# Side-chain swaps in a minibinder against exosporium protein C

The binder covered a patch of β-strands and neighboring loops on exosporium protein C from an unclassified Bacillus, a surface mixing aliphatic, polar and charged side chains. The target sequence may represent one domain of the protein.

Target: MTRLLDARTSQNASFANSINVPLENEPVLIGVVGLNIYEATGPVTAQFSGTLSLEFRDVGVGEDVGVTIRVVRGVDLVADPTVYSATETYTLSNAGDITQAVVTFEGSDYNVVADDLLIYTVYVNNARLTGFMPFRIGPESFNAEVYDNS

Starting binder, 79 residues: HKRRFRLDAIVSRKGTRYIVIVVPKKFSGTKSESKLYIDEADDEDEADEILEEALEEFEEFVEEDGDDDFEISINIDER

Predicted structure:
């Protein structure tokens, strides 16, 4: 029987234009959740979701911009397994056509083996190496929940 | 002003010990910074000391002349 074991959130901002930071090429950690699985008696599955919002500034017509999102089971982008990876891109056809975008992502993790605490982290970076850099403006959050499938 | 500072902290029992994870985050206009700190403690008192030290370091992370517009979120799991 499947039951919820734990659910946690990691919230950076609730509203558009409440933060203003560049989305750089170097991956940046934007969220962490810790889920207690002490009471699990069967296979553990997790579901996660998140959002971030981007503003595009001074992007030339025909230029590509985008974001790469990676969710890690653990704390280390290099040493721990990536369980979700996605890239979203936008091609602007006219100057000023798209100035803000809300990016959402959802995923799951299966056959998880962990001690008492299951940790997920999320990293984001600019998907393009051009001179154009989006800005993270809010909202921005990361959520996860974990189930016992005994 | 679009200046925000956040601290995510996880303090959780892990077997017979405690794990402390702290992620201070800065949303200043020219640069985004976050770092993950992780440590283990023998008991709850030691875990509380680790967290207190992290909060002191977080205060240094906040800009000297910045607004008081910041939020701290701490999650404690004690199953």

All structures and binding outcomes were computed predictions, and none was measured. Each candidate was built from, and compared with, the best design so far, called the incumbent. Every swap was in the binder.

## 1. Gly29→Leu

The binder's loop residue Gly29 grazed target Asn20 and Pro22. Computationally, the leucine variant bound far less favorably than the starting design, which remained the incumbent.

Leucine rested on target Asn20, and some packing appeared elsewhere, but binder Asp8 and Gly15 lost their hydrogen bonds to target Ser10 and Asp116. The loop may have needed glycine's small size or backbone freedom.

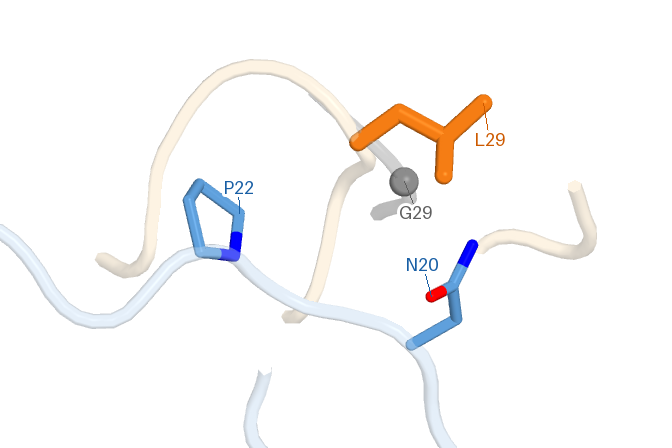
Gly29→Leu beside target Asn20 and Pro22, with the old side chain gray, the new one orange and target residues blue. The close-ups each come from a single predicted structure, whose polar contacts are dashed; the text goes by what most predictions agree on, which may be fewer bonds.

## 2. Leu36→Phe

Leu36, on the binder's third strand, lay against target Leu29 and Val75. The swap was predicted to reduce affinity sharply and was dropped.

No reliable bound arrangement emerged, so there were no new contacts to read. A rigid ring was possibly too bulky for this aliphatic patch.

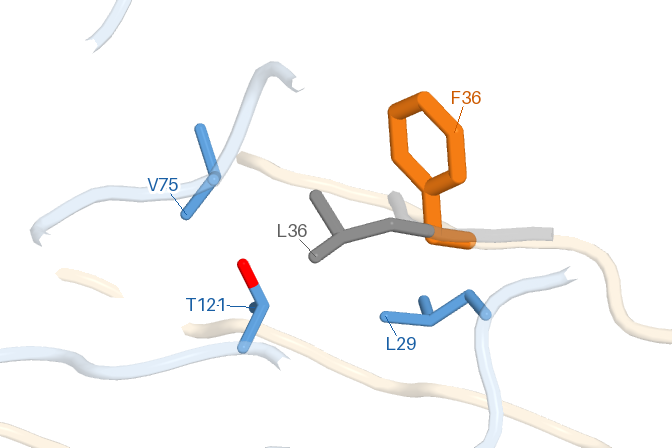
Leu36→Phe laid onto the earlier design's pose, with target Leu29, Val75 and Thr121.

## 3. Arg6→Ile

Arg6, on the binder's first strand, leaned on target Gln11 and hydrogen-bonded to its backbone. The isoleucine variant was modelled as associating more readily and became the incumbent.

Ile6 settled against target Asn12, and binder Ile10 reached target Leu117, although binder residues 4, 32 and 79 lost contacts. A compact, strand-favoring side chain may have suited this spot better than a long, charged one.

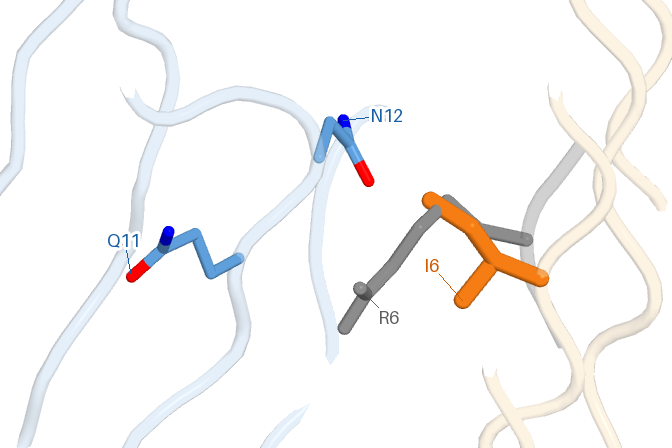
Arg6→Ile with target Gln11 and Asn12.

## 4. Ser12→Gly

Binder Ser12, also on the first strand, sat against target Leu117. With glycine introduced, the computed verdict was a large impairment, and the incumbent stood.

Gly12 hardly reached that leucine, and the binder adopted a different pose. In this sequence context, losing the contact or loosening the strand may have unseated it.

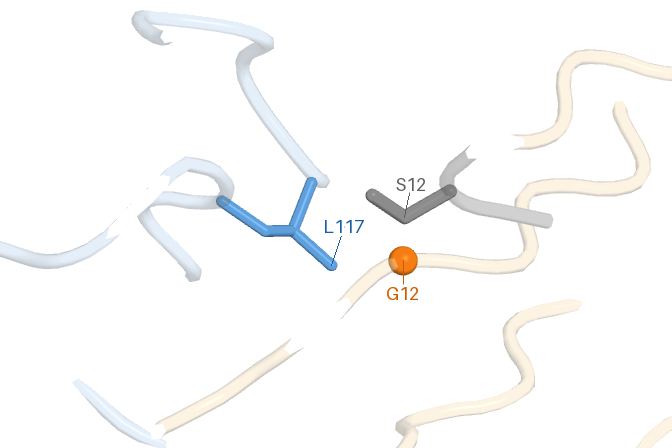
Ser12→Gly with target Leu117.

## 5. Asp8→Tyr

Asp8, on the binder's first strand, hydrogen-bonded to target Ser10. The tyrosine variant was calculated to bind much less favorably and was set aside.

The ring only brushed target Thr9, Val32, Val33 and Gly34, and binder Arg4 left target Ala13. A short polar connection had apparently been traded for bulk that found no snug seat.

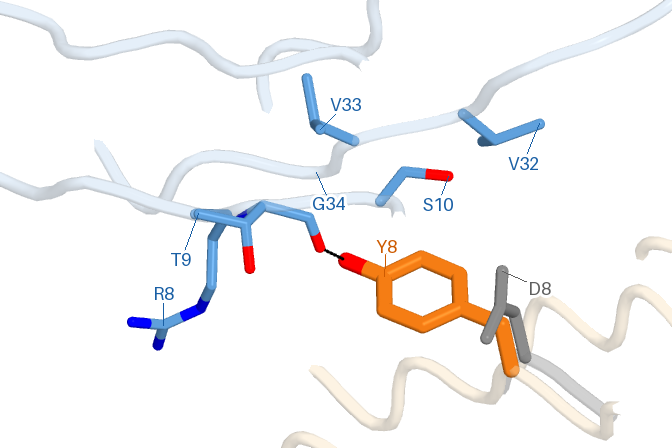
Asp8→Tyr among target Arg8, Thr9, Ser10 and Val32 through Gly34.

## 6. Arg79→Val

The binder's C-terminal Arg79 formed a salt bridge with target Asp6 and a backbone hydrogen bond to Asn36. It also lay against target Leu117 and the like-charged Arg8. The swap was predicted to enhance affinity and was carried forward with Ile6.

Valine kept the packing on target Arg8 and Leu117. Binder Glu78 gained a backbone hydrogen bond to target Arg8, while binder Ile10 exchanged target Leu117 for Val32. Relief of charge repulsion plausibly outweighed the lost salt bridge.

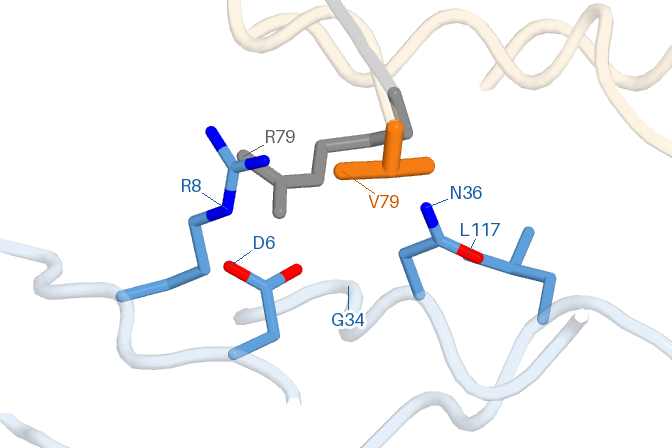
Arg79→Val with target Asp6, Arg8, Gly34, Asn36 and Leu117.

## 7. Arg4→Ile, Ser12→Gly, Arg13→Lys and Phe27→Leu

On the binder's first strand, Arg4 touched target Ala13 and hydrogen-bonded to the Asn12 backbone, Ser12 met target Leu117, and Arg13 had no stable partner. Binder Phe27, in a loop, covered target Asn12, Ile19 and Val21. This candidate was modelled as associating more readily, and all four swaps entered the incumbent.

Ile4 packed against target Ile19. Leu27 retained target Asn12 and Ile19 and added a main-chain hydrogen bond with Asn20, while Gly12 and Lys13 made only glancing contact. Binder Gly15 and Lys25 gained hydrogen bonds to target Asp116 and Ile30, but binder Asp77 and Glu78 lost their bonds to target Arg8.

A closer fit around target Ile19 may have helped, though no swap could be credited individually. Gly12, predicted to be costly alone, was tolerated in this changed background.

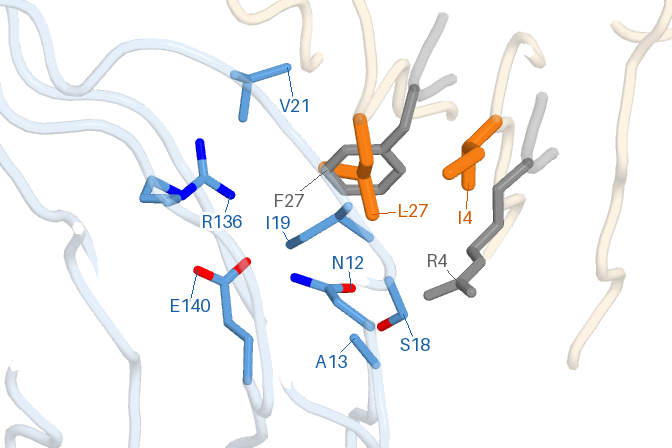
Phe27→Leu and Arg4→Ile near target Asn12, Ala13, Ile19 and Val21.

## 8. Lys13→Ile, Ser28→Pro, Leu36→Ile and Glu78→Trp

Binder Lys13 skimmed target Asp116 and Leu117, Ser28 skimmed Asn20 and Val21, and Glu78 skimmed Arg8. Binder Leu36 rested on target Leu29 and Val75. The computed verdict was severe impairment, and none of the swaps was kept.

Ile13, Ile36 and Trp78 reproduced the old contacts, and Pro28 lost only a faint one, so the contacts did not explain the drop. Proline may have strained the loop, but it was not tested alone.

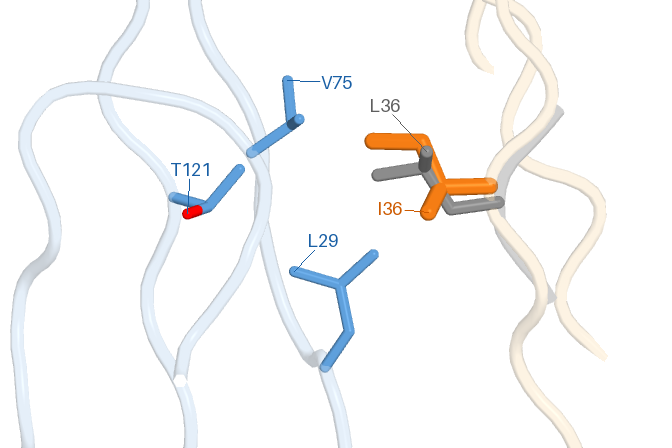
Leu36→Ile with target Leu29, Val75 and Thr121.

## 9. Ile4→Asn

Binder Ile4 lay on target Ile19. Computationally, the asparagine variant bound less favorably, so isoleucine stayed.

Asn4 found no lasting partner. Because the residues are similar in size, the result suggested that nonpolar character mattered opposite target Ile19.

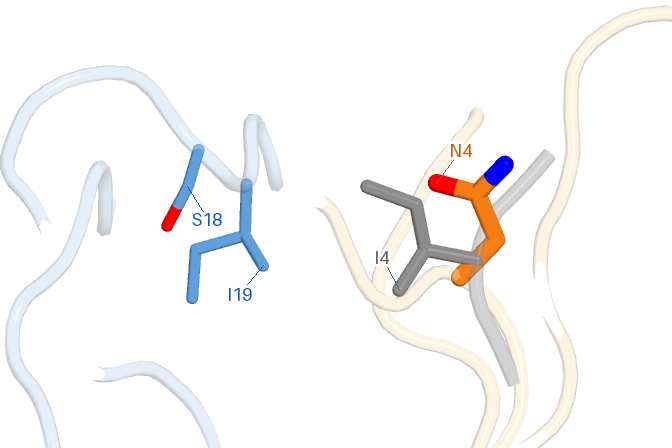
Ile4→Asn with target Ser18 and Ile19.

## 10. Ser28→Thr

The binder's loop residue Ser28 lightly touched target Asn20 and Val21. The swap was predicted to be affinity-neutral and was not adopted.

Threonine made the same light contacts, its extra methyl group apparently finding little to bury.

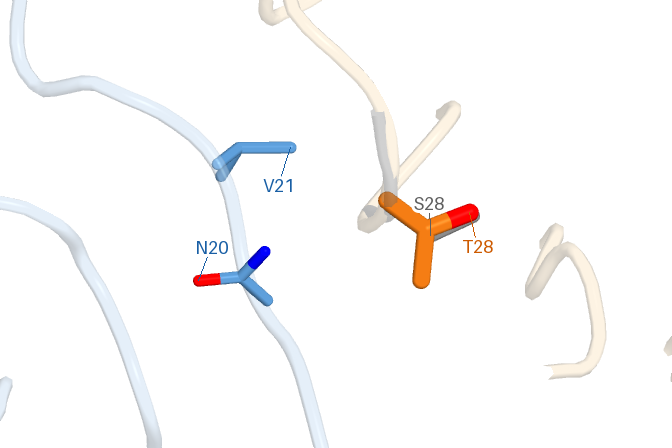
Ser28→Thr with target Asn20 and Val21.

## 11. Ser32→Ala

Ser32, in the same binder loop, sat on target Val21 and hydrogen-bonded to Arg136. The alanine variant was expected to associate about as readily as the incumbent, which was retained.

Alanine kept the packing and gave up the hydrogen bond. That bond probably contributed little, as is common where water competes for polar groups.

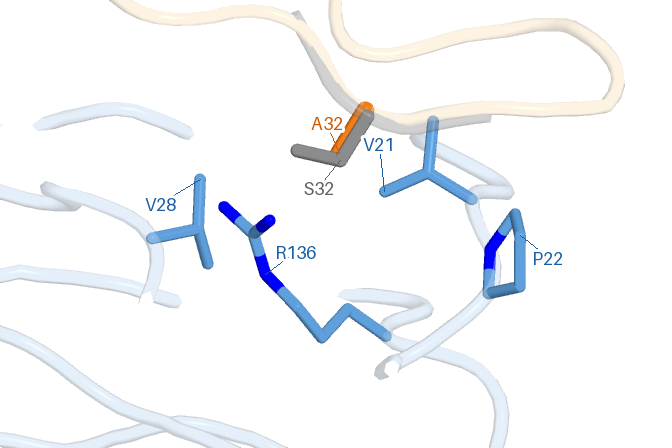
Ser32→Ala with target Val21, Pro22, Val28 and Arg136.

## 12. Ile6→Lys, Ile10→Tyr, Lys25→Arg and Ser32→Asp

Binder Ile6 met target Asn12, and Ile10 covered target Val32 through Gly34. Lys25, on the binder's second strand, hydrogen-bonded to target Asn12 and the Ile30 backbone, while binder Ser32 contacted target Val21 and Arg136. The computed verdict was a large impairment, leaving the incumbent unchanged.

Lys6, Tyr10 and Arg25 each added hydrogen bonds to the target backbone, and Asp32 formed a salt bridge with target Arg136. However, binder Asp8 and Ser34 lost their bonds to target Ser10 and Leu29, and binder Val23 left target Val32. The new polar contacts may have displaced a better fit, though no single swap could be blamed.

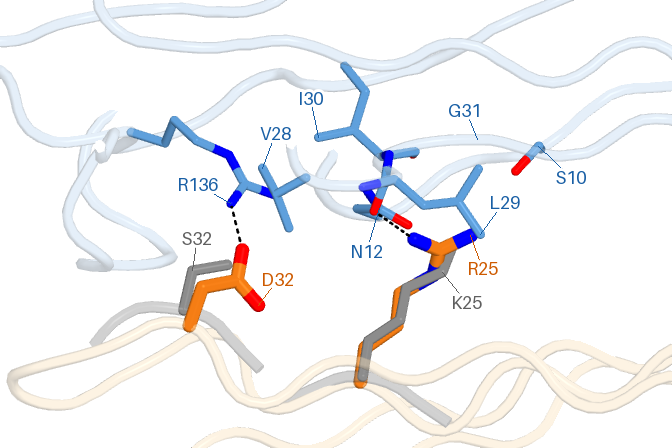
Lys25→Arg and Ser32→Asp near target Asn12, Val28, Leu29, Ile30 and Arg136.

## 13. Ile21→Phe, Leu27→Ala, Ser34→Thr and Asp77→Glu

Binder Ile21, on the second strand, packed against target Ile119, and Leu27 engaged target Asn12, Ile19 and Asn20. Binder Ser34 hydrogen-bonded to the target's Leu29 backbone, and Asp77 grazed target Arg8 and Thr9. This candidate was calculated to bind far less favorably and was discarded.

It could not be placed on the target with confidence. Crowding at position 21 and lost packing at position 27 were both plausible but could not be separated.

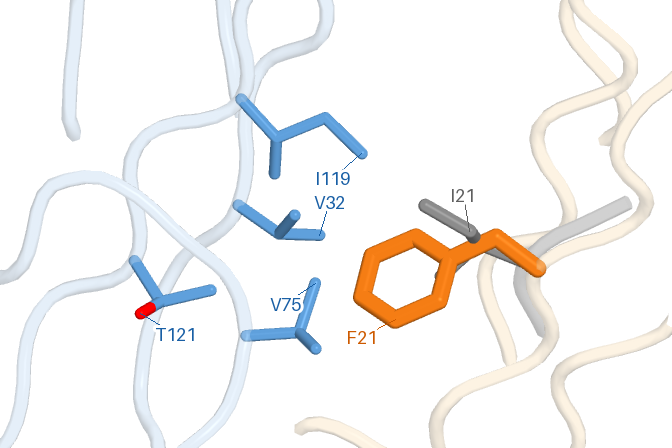
Ile21→Phe with target Val32, Val75, Ile119 and Thr121.

## 14. Lys13→Arg

Binder Lys13 made marginal contact with target Asp116 and Leu117. The swap was predicted to leave affinity about unchanged, and lysine stayed.

Arginine kept both the charge and the marginal contacts, consistent with a position at the interface's edge.

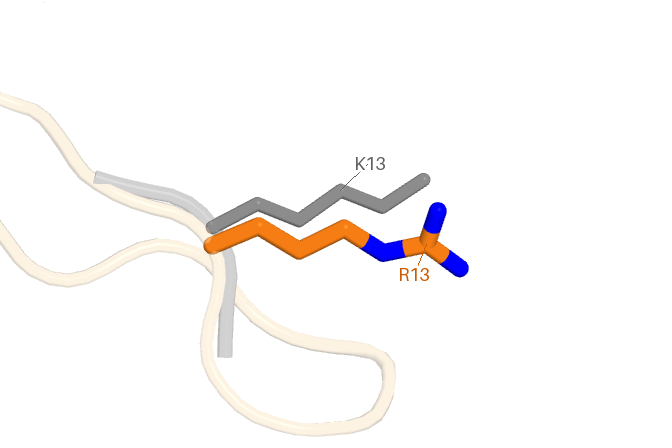
Lys13→Arg, with no target residue close enough to be drawn.

## 15. Lys13→His

The same lysine, loosely neighboring target Asp116 and Leu117, became histidine. The variant was modelled as associating about as readily as the incumbent and did not replace it.

His13 lay against target Tyr38 and made a backbone hydrogen bond to it. These peripheral contacts seemed to offer no net advantage.

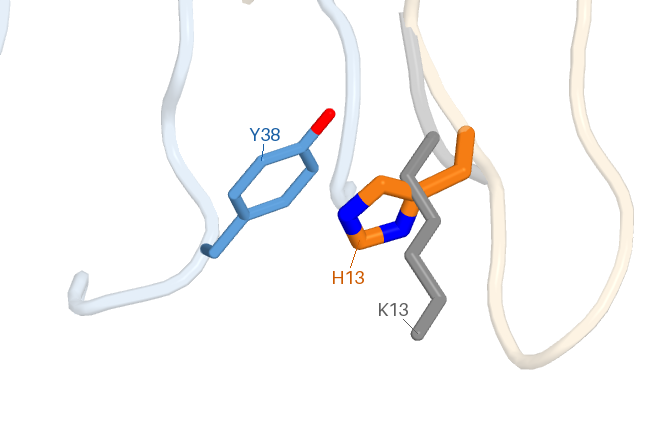
Lys13→His with target Tyr38.

## 16. Lys13→Arg, Ile21→Gly, Asn75→Ser and Val79→Ile

Binder Lys13 brushed target Asp116 and Leu117, Ile21 rested on target Ile119, and Asn75 had no regular partner. Binder Val79 nestled against target Gly34, Leu35, Asn36 and Leu117. The computed verdict was a steep impairment, and the swaps were dropped.

Arg13, Gly21 and Ser75 made no persistent contacts, and Ile79 kept only target Asn36. Binder Ile6 and Ile10 lost packing, although Asp77 regained a salt bridge with target Arg8. Since Arg13 alone had appeared neutral, suspicion fell mainly on positions 21 and 79.

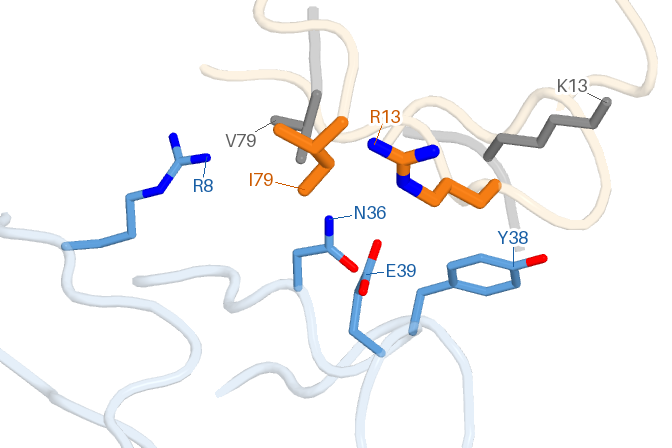
Val79→Ile and Lys13→Arg, with the old binder laid onto the new pose, near target Arg8, Asn36, Tyr38 and Glu39.

## 17. Ile10→Phe, Lys13→His, Lys25→Ser and Val79→Thr

Binder Ile10 covered target Val32 through Gly34, and Lys13 grazed target Asp116 and Leu117. Binder Lys25 bonded to target Asn12 and Ile30, while Val79 met target Gly34 through Asn36 and Leu117. Computationally, this candidate bound much less favorably, and the incumbent held.

The pose shifted, bringing Phe10 to target Leu117 and Thr79 to target Tyr38. His13 remained peripheral and Ser25 made no stable contact. Binder residues 4, 6 and 8 lost their partners, although Asp77 again paired with target Arg8. Disturbing several anchors together probably let the binder slide.

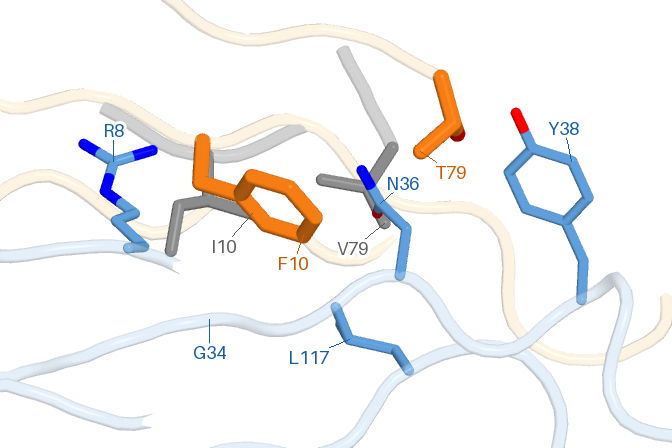
Val79→Thr and Ile10→Phe, with the old binder laid onto the new pose, near target Arg8, Gly34, Asn36, Tyr38 and Leu117.

## The resulting design

Candidate 7 was the best overall, carrying Arg4→Ile, Arg6→Ile, Ser12→Gly, Arg13→Lys, Phe27→Leu and Arg79→Val. It was predicted to bind far better than the start, with a confidently modelled interface.

Final binder: HKRIFILDAIVGKKGTRYIVIVVPKKLSGTKSESKLYIDEADDEDEADEILEEALEEFEEFVEEDGDDDFEISINIDEV

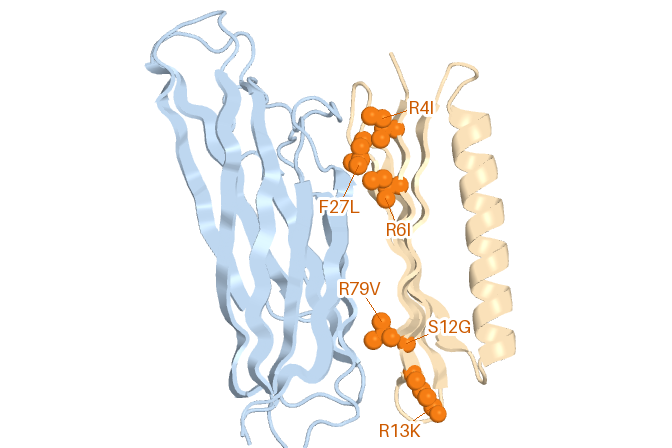
The final complex, with the target pale blue, the binder pale orange and side chains differing from the start as orange spheres.

## What this target wants from a binder

The predictions favored aliphatic side chains of modest size. Single swaps supported binder Ile4 against target Ile19, Ile6 against Asn12, Leu36 against Leu29 and Val75, and Val79 near Asn36 and Leu117. Binder Ile10, Ile21, Val23 and Leu27 extended the packing over target Val32, Val33, Ile119, Leu29 and Ile19, though their individual contributions were not isolated.

The favored polar contacts joined binder Asp8 to target Ser10, Lys25 to Asn12 and the Ile30 backbone, and Ser34 to the Leu29 backbone. Glycine was preferred to leucine at binder position 29, while positions 13, 28 and 32 tolerated modest changes.

The predictions argued against aromatic rings at binder positions 8 and 36, asparagine at 4, and arginine at 6 or at 79, beside target Arg8. Glycine at 12 depended on context, and extra hydrogen bonds or salt bridges brought no predicted gain when established packing was lost.